Biochemist: The target is a type-4 uracil-DNA glycosylase from Ferrovibrio, and the site is a largely helical surface mixing hydrophobic and charged side chains.

Target sequence: MNATEIPDFPPSLLDVALFYAEAGVDEAIGEQPVDRTVAPPPRPQAKPQPTAAVPPAAAAGPALGSGVQAALAARAPQPVSLTAQAAESAATSAARACNTIAELEAAIRAFDGCGLKATATNTVIARGNPQAPLMIVGEAPGRDEDAQGLPFVGESGQLLDKMLKAIGRDESNVYISNMLFWRPPGNRDPSTEEIVACRPFIERLIELVQPKVLVCTGKFSTATLLGTTQGITRVRGRWHEYAKGDVKVPAMPMLHPAYLLRQPGVKREAWRDMLELAAKLDELGA

Starting minibinder: MSEKEKEIKKLKEKFKKTKEQMVAMVEMQDGEEFDYDSSDNVNIDTNDFADELLKRMIKFGLLFMLPYFIKLVIRLRKLKKKILKLMQ

Co-folded model of the target and the binder:
């Protein structure tokens, strides 16, 4: 190579992209985004797994320390309290009677079978578009959500909004809810009884929305809706299947945005999961 | 408003949203706001805008996002070209 072939500066990656565009890459500029991204590097994809149980995640931790016998006992069906069974039965009957999201919201607000309602300021149900192809289910309202009556409006919700915006999603094409509709005191983890009492409502909400893709943020939504017994860090970013009633859709566990705020080093993994989500939405024409 | 004016307004909204999408990629990672023209103004230097964001992506080790980012750069350029042609 002679000196006349040395460029004054190397072409940037932007220069490469501009050259590719000038070569006539035909992209439709329409009313809906069309994903033309080269897919992220392939990840081992888990096939969607049928969900079968709602195990309490906290019980699995001590069972690991106690050996196999304790682990087997933790996986066996555990009887819920008679009070929790009554609350679940009442929630099931109320949810089944609802045929619209407005009716379901009214039924949730009227429901007295969850003790969290006594200490909450507001019932926190959902935000976004109830016809959206993407539905996101978190865990529980925090302080800001309780004060405003909307899910994911605090600091972690603002991070979720940025994550969604980065893949071209916002309230016009996303629907956002939680496993619980009332704030646990002191932002404690949800109890099994609280999850059991509210589950018929969130399952009916999913059924009424009919999303094409479901995202579960955090261990409680993942365990409850997808039935996995593995920790969220092991299952995040892999495709599962949500199947309940006539809804059968791909579902992805993700790290909860609140965890990303406490552990910024894992934001790269969250972004890889978001790219995989974007690719799935494009595959489905969403 | 005419059909042409409606189309221009729709494309300008897509242009603005494409910029927001590109900025969100870097702001998600580092948490700092990126200073840019957030309006639907199409007369910005789209190459300079994309280059500044690419520098941020490289700094924060986000090269695995590059194919997706390049797709957005191409979209932004095509939108600008189409809008300016319609405004002639």
């Amino acid at each position: 190579m002679n000196a006349t072939e040395i460029p004054d500066f190397p072409p940037s990656l932007l220069d490469v992209a501009l050259f590719y565009a000038e070569a006539g890459v035909d992209e439709a500029i329409g009313e809906q985004p069309v994903d033309r991204t080269v897919a992220p590097p392939p990840r081992p994809q888990a096939k969607p797994q049928p969900t079968a149980a709602v195990p309490p995640a906290a019980a699995a931790g001590p069972a690991l320390g106690s050996g196999v016998q304790a682990a087997l006992a933790a996986r066996a069906p555990q009887p819920v309290s008679l009070t929790a069974q009554a609350a679940e039965s009442a929630a099931t009957s109320a949810a089944r009677a609802c045929n619209t999201i407005a009716e379901l919201e009214a039924a949730i607000r009227a429901f007295d079978g969850c003790g969290l309602k006594a200490t909450a300021t507001n019932t926190v149900i959902a935000r976004g578009n109830p016809q959206a192809p993407l539905m996101i289910v978190g865990e529980a309202p925090g302080r800001d959500e309780d004060a405003q009556g909307l899910p994911f409006v605090g600091e972690s919700g603002q991070l979720l909004d940025k994550m969604l915006k980065a893949i071209g999603r916002d309230e016009s094409n996303v629907y956002i809810s939680n496993m619980l509709f009332w704030r646990p005191p002191g932002n404690r983890d949800p109890s099994t009884e609280e999850i059991v009492a509210c589950r018929p409502f969130i399952e009916r909400l999913i059924e009424l929305v009919q999303p094409k893709v479901l995202v579960c943020t955090g261990k409680f939504s993942t365990a409850t809706l997808l039935g996995t017994t593995q920790g969220i860090t092991r299952v995040r970013g892999r495709w599962h299947e949500y199947a309940k009633g006539d809804v059968k859709v791909p579902a992805m566990p993700m790290l909860h945005p609140a965890y990303l705020l406490r552990q910024p080093g894992v934001k790269r993994e969250a972004w890889r999961d978001m790219l995989e989500l974007a690719a799935k939405l494009d595959e489905l024409g969403a | 408003m005419s059909e042409k004016e409606k189309e221009i307004k729709k494309l300008k909204e897509k242009f603005k949203k494409t910029k927001e999408q590109m900025v969100a990629m870097v702001e998600m990672q580092d948490g700092e706001e990126f200073d840019y023209d957030s309006s639907d103004n199409v007369n910005i230097d789209t190459n300079d805008f994309a280059d500044e964001l690419l520098k941020r992506m490289i700094k924060f080790g986000l090269l695995f996002m590059l194919p997706y980012f390049i797709k957005l750069v191409i979209r932004l350029r095509k939108l600008k070209k189409k809008i300016l042609k319609l405004m002639q």

Structural biologist: The structures and binding effects may be plausible, but all are computed, not measured. Each variant is compared with its parent, the best design so far.

Biochemist: What do binder mutations M65->E, P67->A and I74->V do?

Structural biologist: Loop residue M65 rests on target W271, while P67 and I74 in helix 3 lack steady partners. Computed binding is about unchanged, so the parent stays. In a shifted pose, E65 still meets W271, and A67 and V74 reach target V38 and A21. Contacts lost elsewhere may offset these gains.

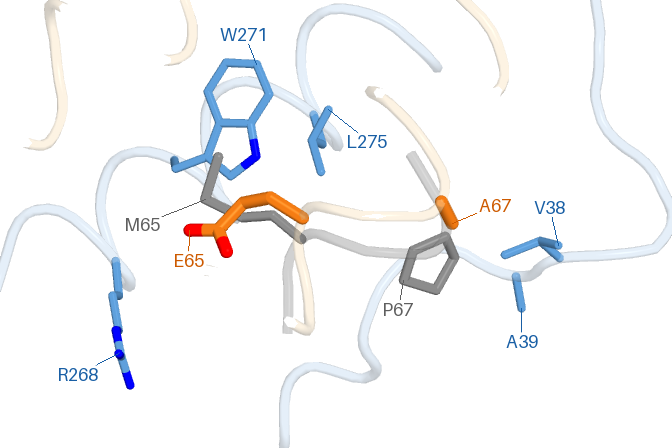
M65->E and P67->A near target W271 and V38, with old side chains gray, new ones orange and target residues blue. These views use one predicted model apiece and draw its polar contacts as dashes; the text counts only contacts that most of the models share.

Biochemist: And E27->F alone?

Structural biologist: E27, in helix 1, lies against target K162. The variant scores below the parent and cannot be placed reliably. An acidic side chain probably suits that lysine better than a bulky ring does.

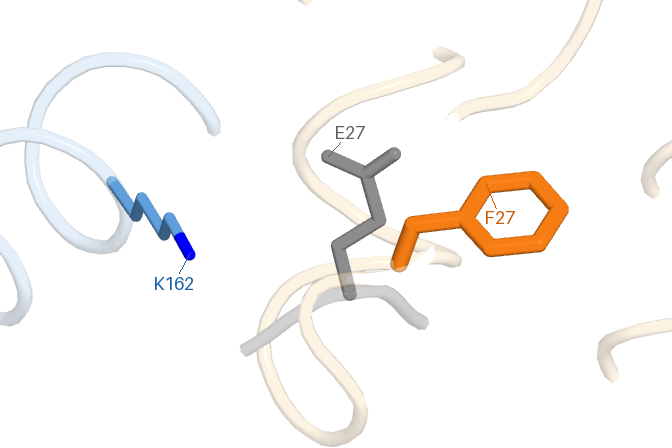
E27->F beside target K162.

Biochemist: What about E27->M, D51->N and L79->N?

Structural biologist: E27 meets target K162, D51 in helix 2 grazes target S12 and L14, and L79 in helix 3 has no stable contact. Computed binding goes down. N51 settles against L14, but M27 leaves K162, and binder M28 and Y68 lose hydrogen bonds as the pose moves, which may explain the decline.

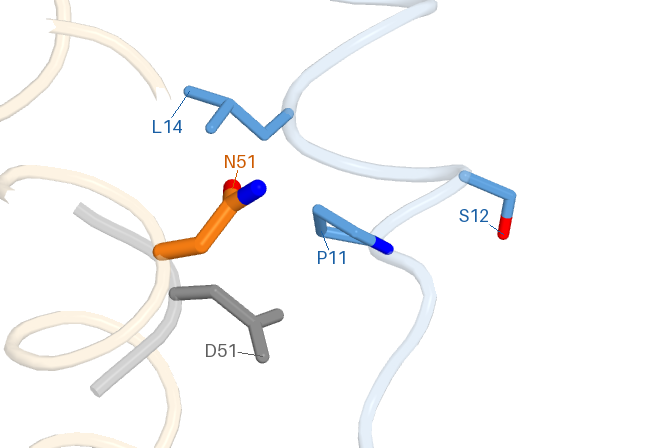
D51->N near target S12 and L14.

Biochemist: How do Q21->V, A24->M and R75->I fare?

Structural biologist: In helix 1, Q21 hydrogen-bonds to the backbone of target A166, and A24 sits against target K165 and A166. R75 in helix 3 has no regular partner. This variant is far inferior by the score, with no dependable pose. Valine cannot make glutamine's side-chain hydrogen bond, a plausible cause, though not an isolated one.

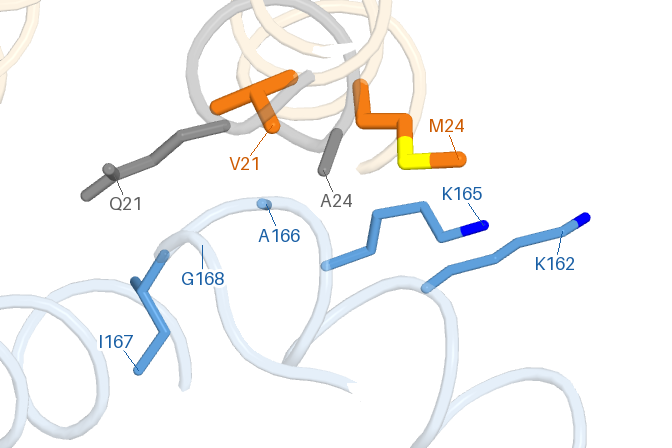
Q21->V and A24->M near target K165, A166 and G168.

Biochemist: And A24->L, E27->D and L66->I?

Structural biologist: A24 touches target K165 and A166, E27 touches target K162, and L66 in helix 3 touches nothing consistently. The variant scores about level with the parent, which is kept. L24 retains both neighbors, suggesting room for a larger residue. D27 loses K162, perhaps balanced by a new salt bridge from binder E20 to K165.

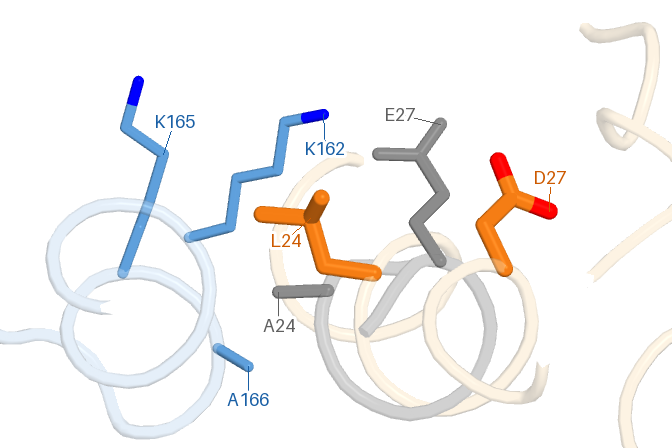
A24->L and E27->D beside target K162, K165 and A166.

Biochemist: What happens with M28->E, Y68->N and R77->K?

Structural biologist: M28 in helix 1 nestles against target M163 and W271. In helix 3, Y68 contacts target I167 and L275 and hydrogen-bonds to the target's A166 backbone, while R77 brushes target L18. Computed binding drops sharply, and no convincing pose emerges. Putting polar side chains in place of two hydrophobic contacts is the likely cost.

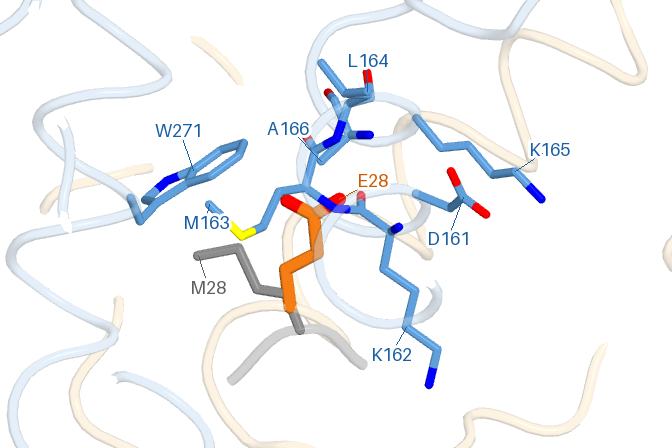
M28->E near target M163 and W271, with the variant overlaid on the parent's pose.

Biochemist: What about D51->E, R77->K and M87->E?

Structural biologist: D51 skims target S12 and L14, R77 skims target L18, and M87 in helix 3 has no lasting contact. This scores above the parent and replaces it. E51 hydrogen-bonds to S12 and leans on L14, and in the shifted pose binder Q29 bonds to the target's K267 backbone. Glutamate's extra reach may help, but the three mutations share the credit.

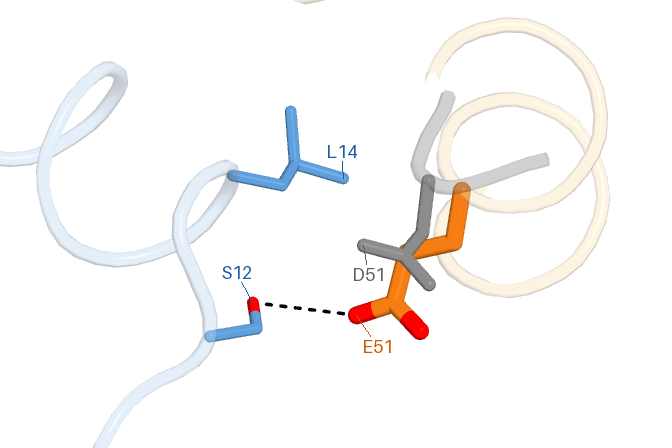
D51->E beside target S12 and L14.

Biochemist: And M25->R, V73->D and K77->R?

Structural biologist: M25 in helix 1 contacts target A166 and W271, V73 in helix 3 contacts target L14 and L18, and K77 just reaches L18. The variant scores far below the parent, and its placement is uncertain. Charges probably fit these nonpolar patches poorly, since burying them strips away water.

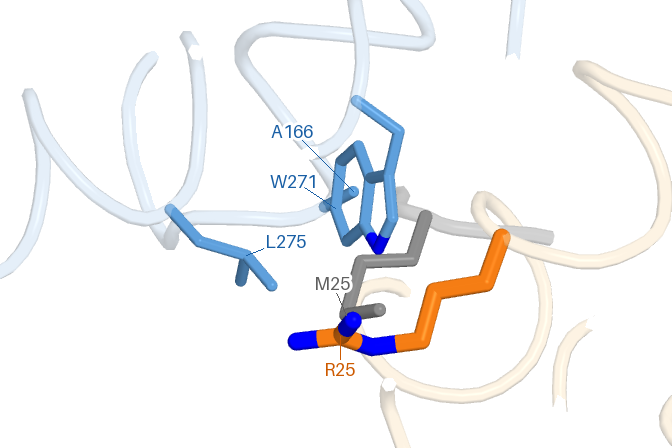
M25->R near target A166, W271 and L275.

Biochemist: How about Q21->V, E27->S and I70->V?

Structural biologist: Q21 bonds to the target's A166 backbone, E27 now only grazes target K162, and I70 in helix 3 covers target A17, L18 and A21. Computed binding falls steeply, leaving no trustworthy pose. Q21->V is again a suspect, although shortening I70 could also loosen hydrophobic packing.

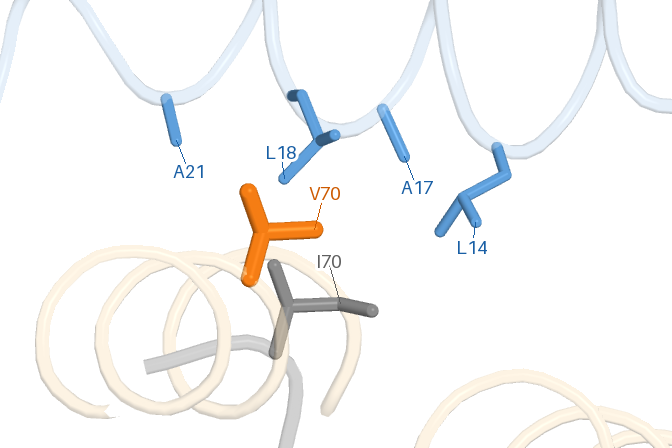
I70->V facing target A17, L18 and A21.

Biochemist: What does E32->I do alone?

Structural biologist: E32 sits in a loop without steady target contact. The variant is superior by the score and becomes the parent. The pose shifts, but I32 finds no partner either, so the contacts don't explain the gain.

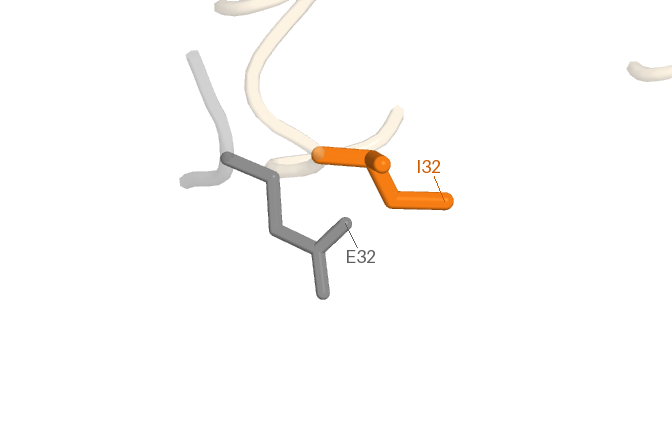
E32->I, with no target residue close enough to draw.

Biochemist: And M65->L?

Structural biologist: M65 lies on target W271. Computed binding goes down a long way. L65 touches both W271 and target L275, but the binder moves and its Q29 loses target K267. Leucine's branched shape may fit here less easily than flexible methionine, despite the added contact.

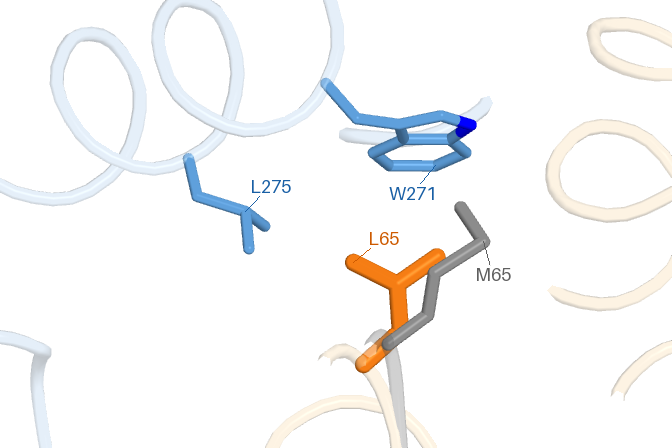
M65->L near target W271 and L275, with the parent overlaid on the new pose.

Biochemist: What about L62->M, F64->M and M65->R?

Structural biologist: In this loop, L62 has no steady partner, F64 contacts target G30, R268 and W271, and M65 shares W271. The result is far inferior by the score. M62 stays unengaged, M64 meets target R268 and R272, and R65 keeps W271. Losing the aromatic ring and adding positive charge near target arginines may both hurt.

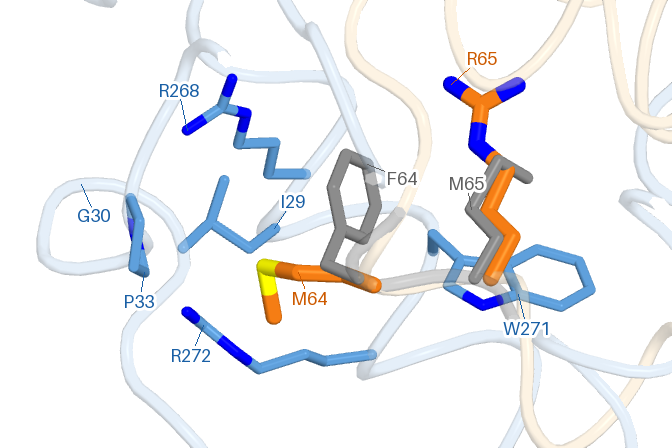
F64->M and M65->R near target R268, W271 and R272.

Biochemist: And L62->I, M65->A and K71->R?

Structural biologist: Neither L62 nor K71 in helix 3 engages the target consistently, while M65 touches target W271. Computed binding goes up, and all three are carried forward. I62 reaches target R268 and W271, A65 keeps W271, and R71 forms a salt bridge with target D282. Binder F64 adds target R272 and L275. Alanine may let its neighbors settle closer, though its contribution isn't isolated.

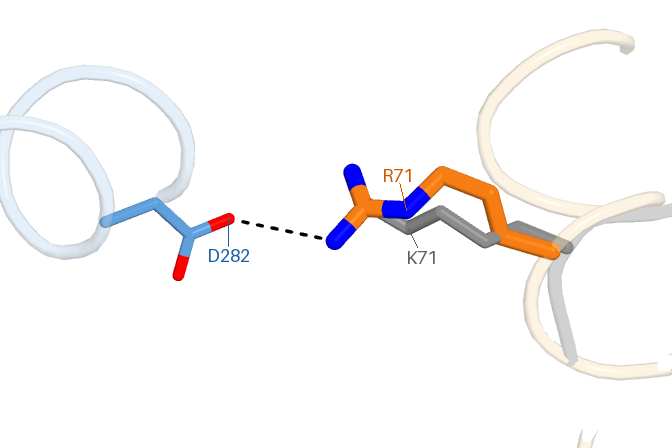
K71->R beside target D282.

Biochemist: How do L54->F, I62->V and F64->W fare?

Structural biologist: L54 in helix 2 touches target L14. I62 and F64 share target R268 and W271, and F64 also reaches target R272 and L275. The variant scores far below the parent. F54 moves to target F9, V62 disengages, and W64 loses R272 and L275. The altered sizes probably disturb a close fit.

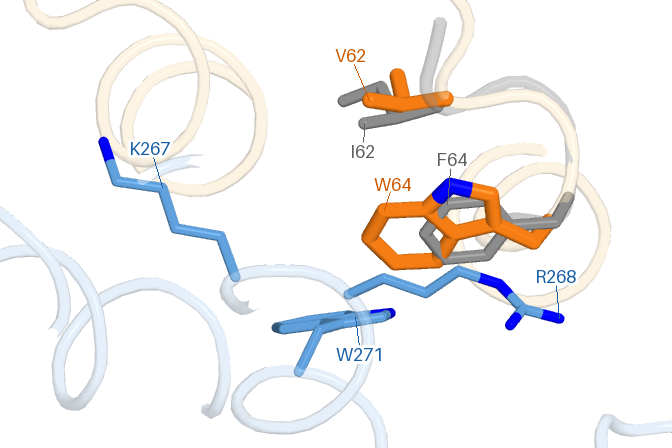
F64->W and I62->V near target R268 and W271, with the parent overlaid on the new pose.

Biochemist: Which design is best overall?

Structural biologist: The one carrying E32->I, D51->E, L62->I, M65->A, K71->R, R77->K and M87->E. It scores far above the start, with a confidently predicted interface.

Final sequence: MSEKEKEIKKLKEKFKKTKEQMVAMVEMQDGIEFDYDSSDNVNIDTNDFAEELLKRMIKFGILFALPYFIRLVIRLKKLKKKILKLEQ

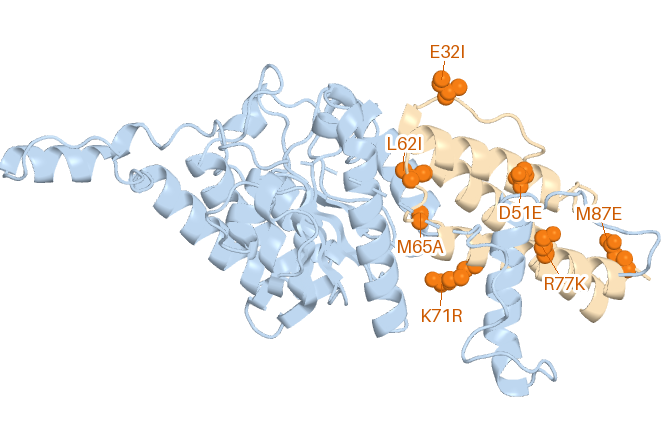
The final complex, with the target pale blue, the binder pale orange and mutated side chains as orange spheres.

Biochemist: So what does this target want from a binder?

Structural biologist: The predictions favor hydrophobic cover for target W271, supplied by binder M25, M28, I62, F64, a small A65 and Y68. Binder L54, I70, V73 and I74 cover a second patch, at target L14, A17, L18 and A21. Around these, the best model has salt bridges from binder K17, E27 and R71 to target D170, K162 and D282, and hydrogen bonds from binder E51 and Y68 to target S12 and the A166 backbone.

Single mutations argue against phenylalanine at binder position 27 and leucine at 65. Less certainly, combined mutations favor keeping Q21, F64 and Y68, and avoiding charges at 25, 28 and 73 or arginine at 65.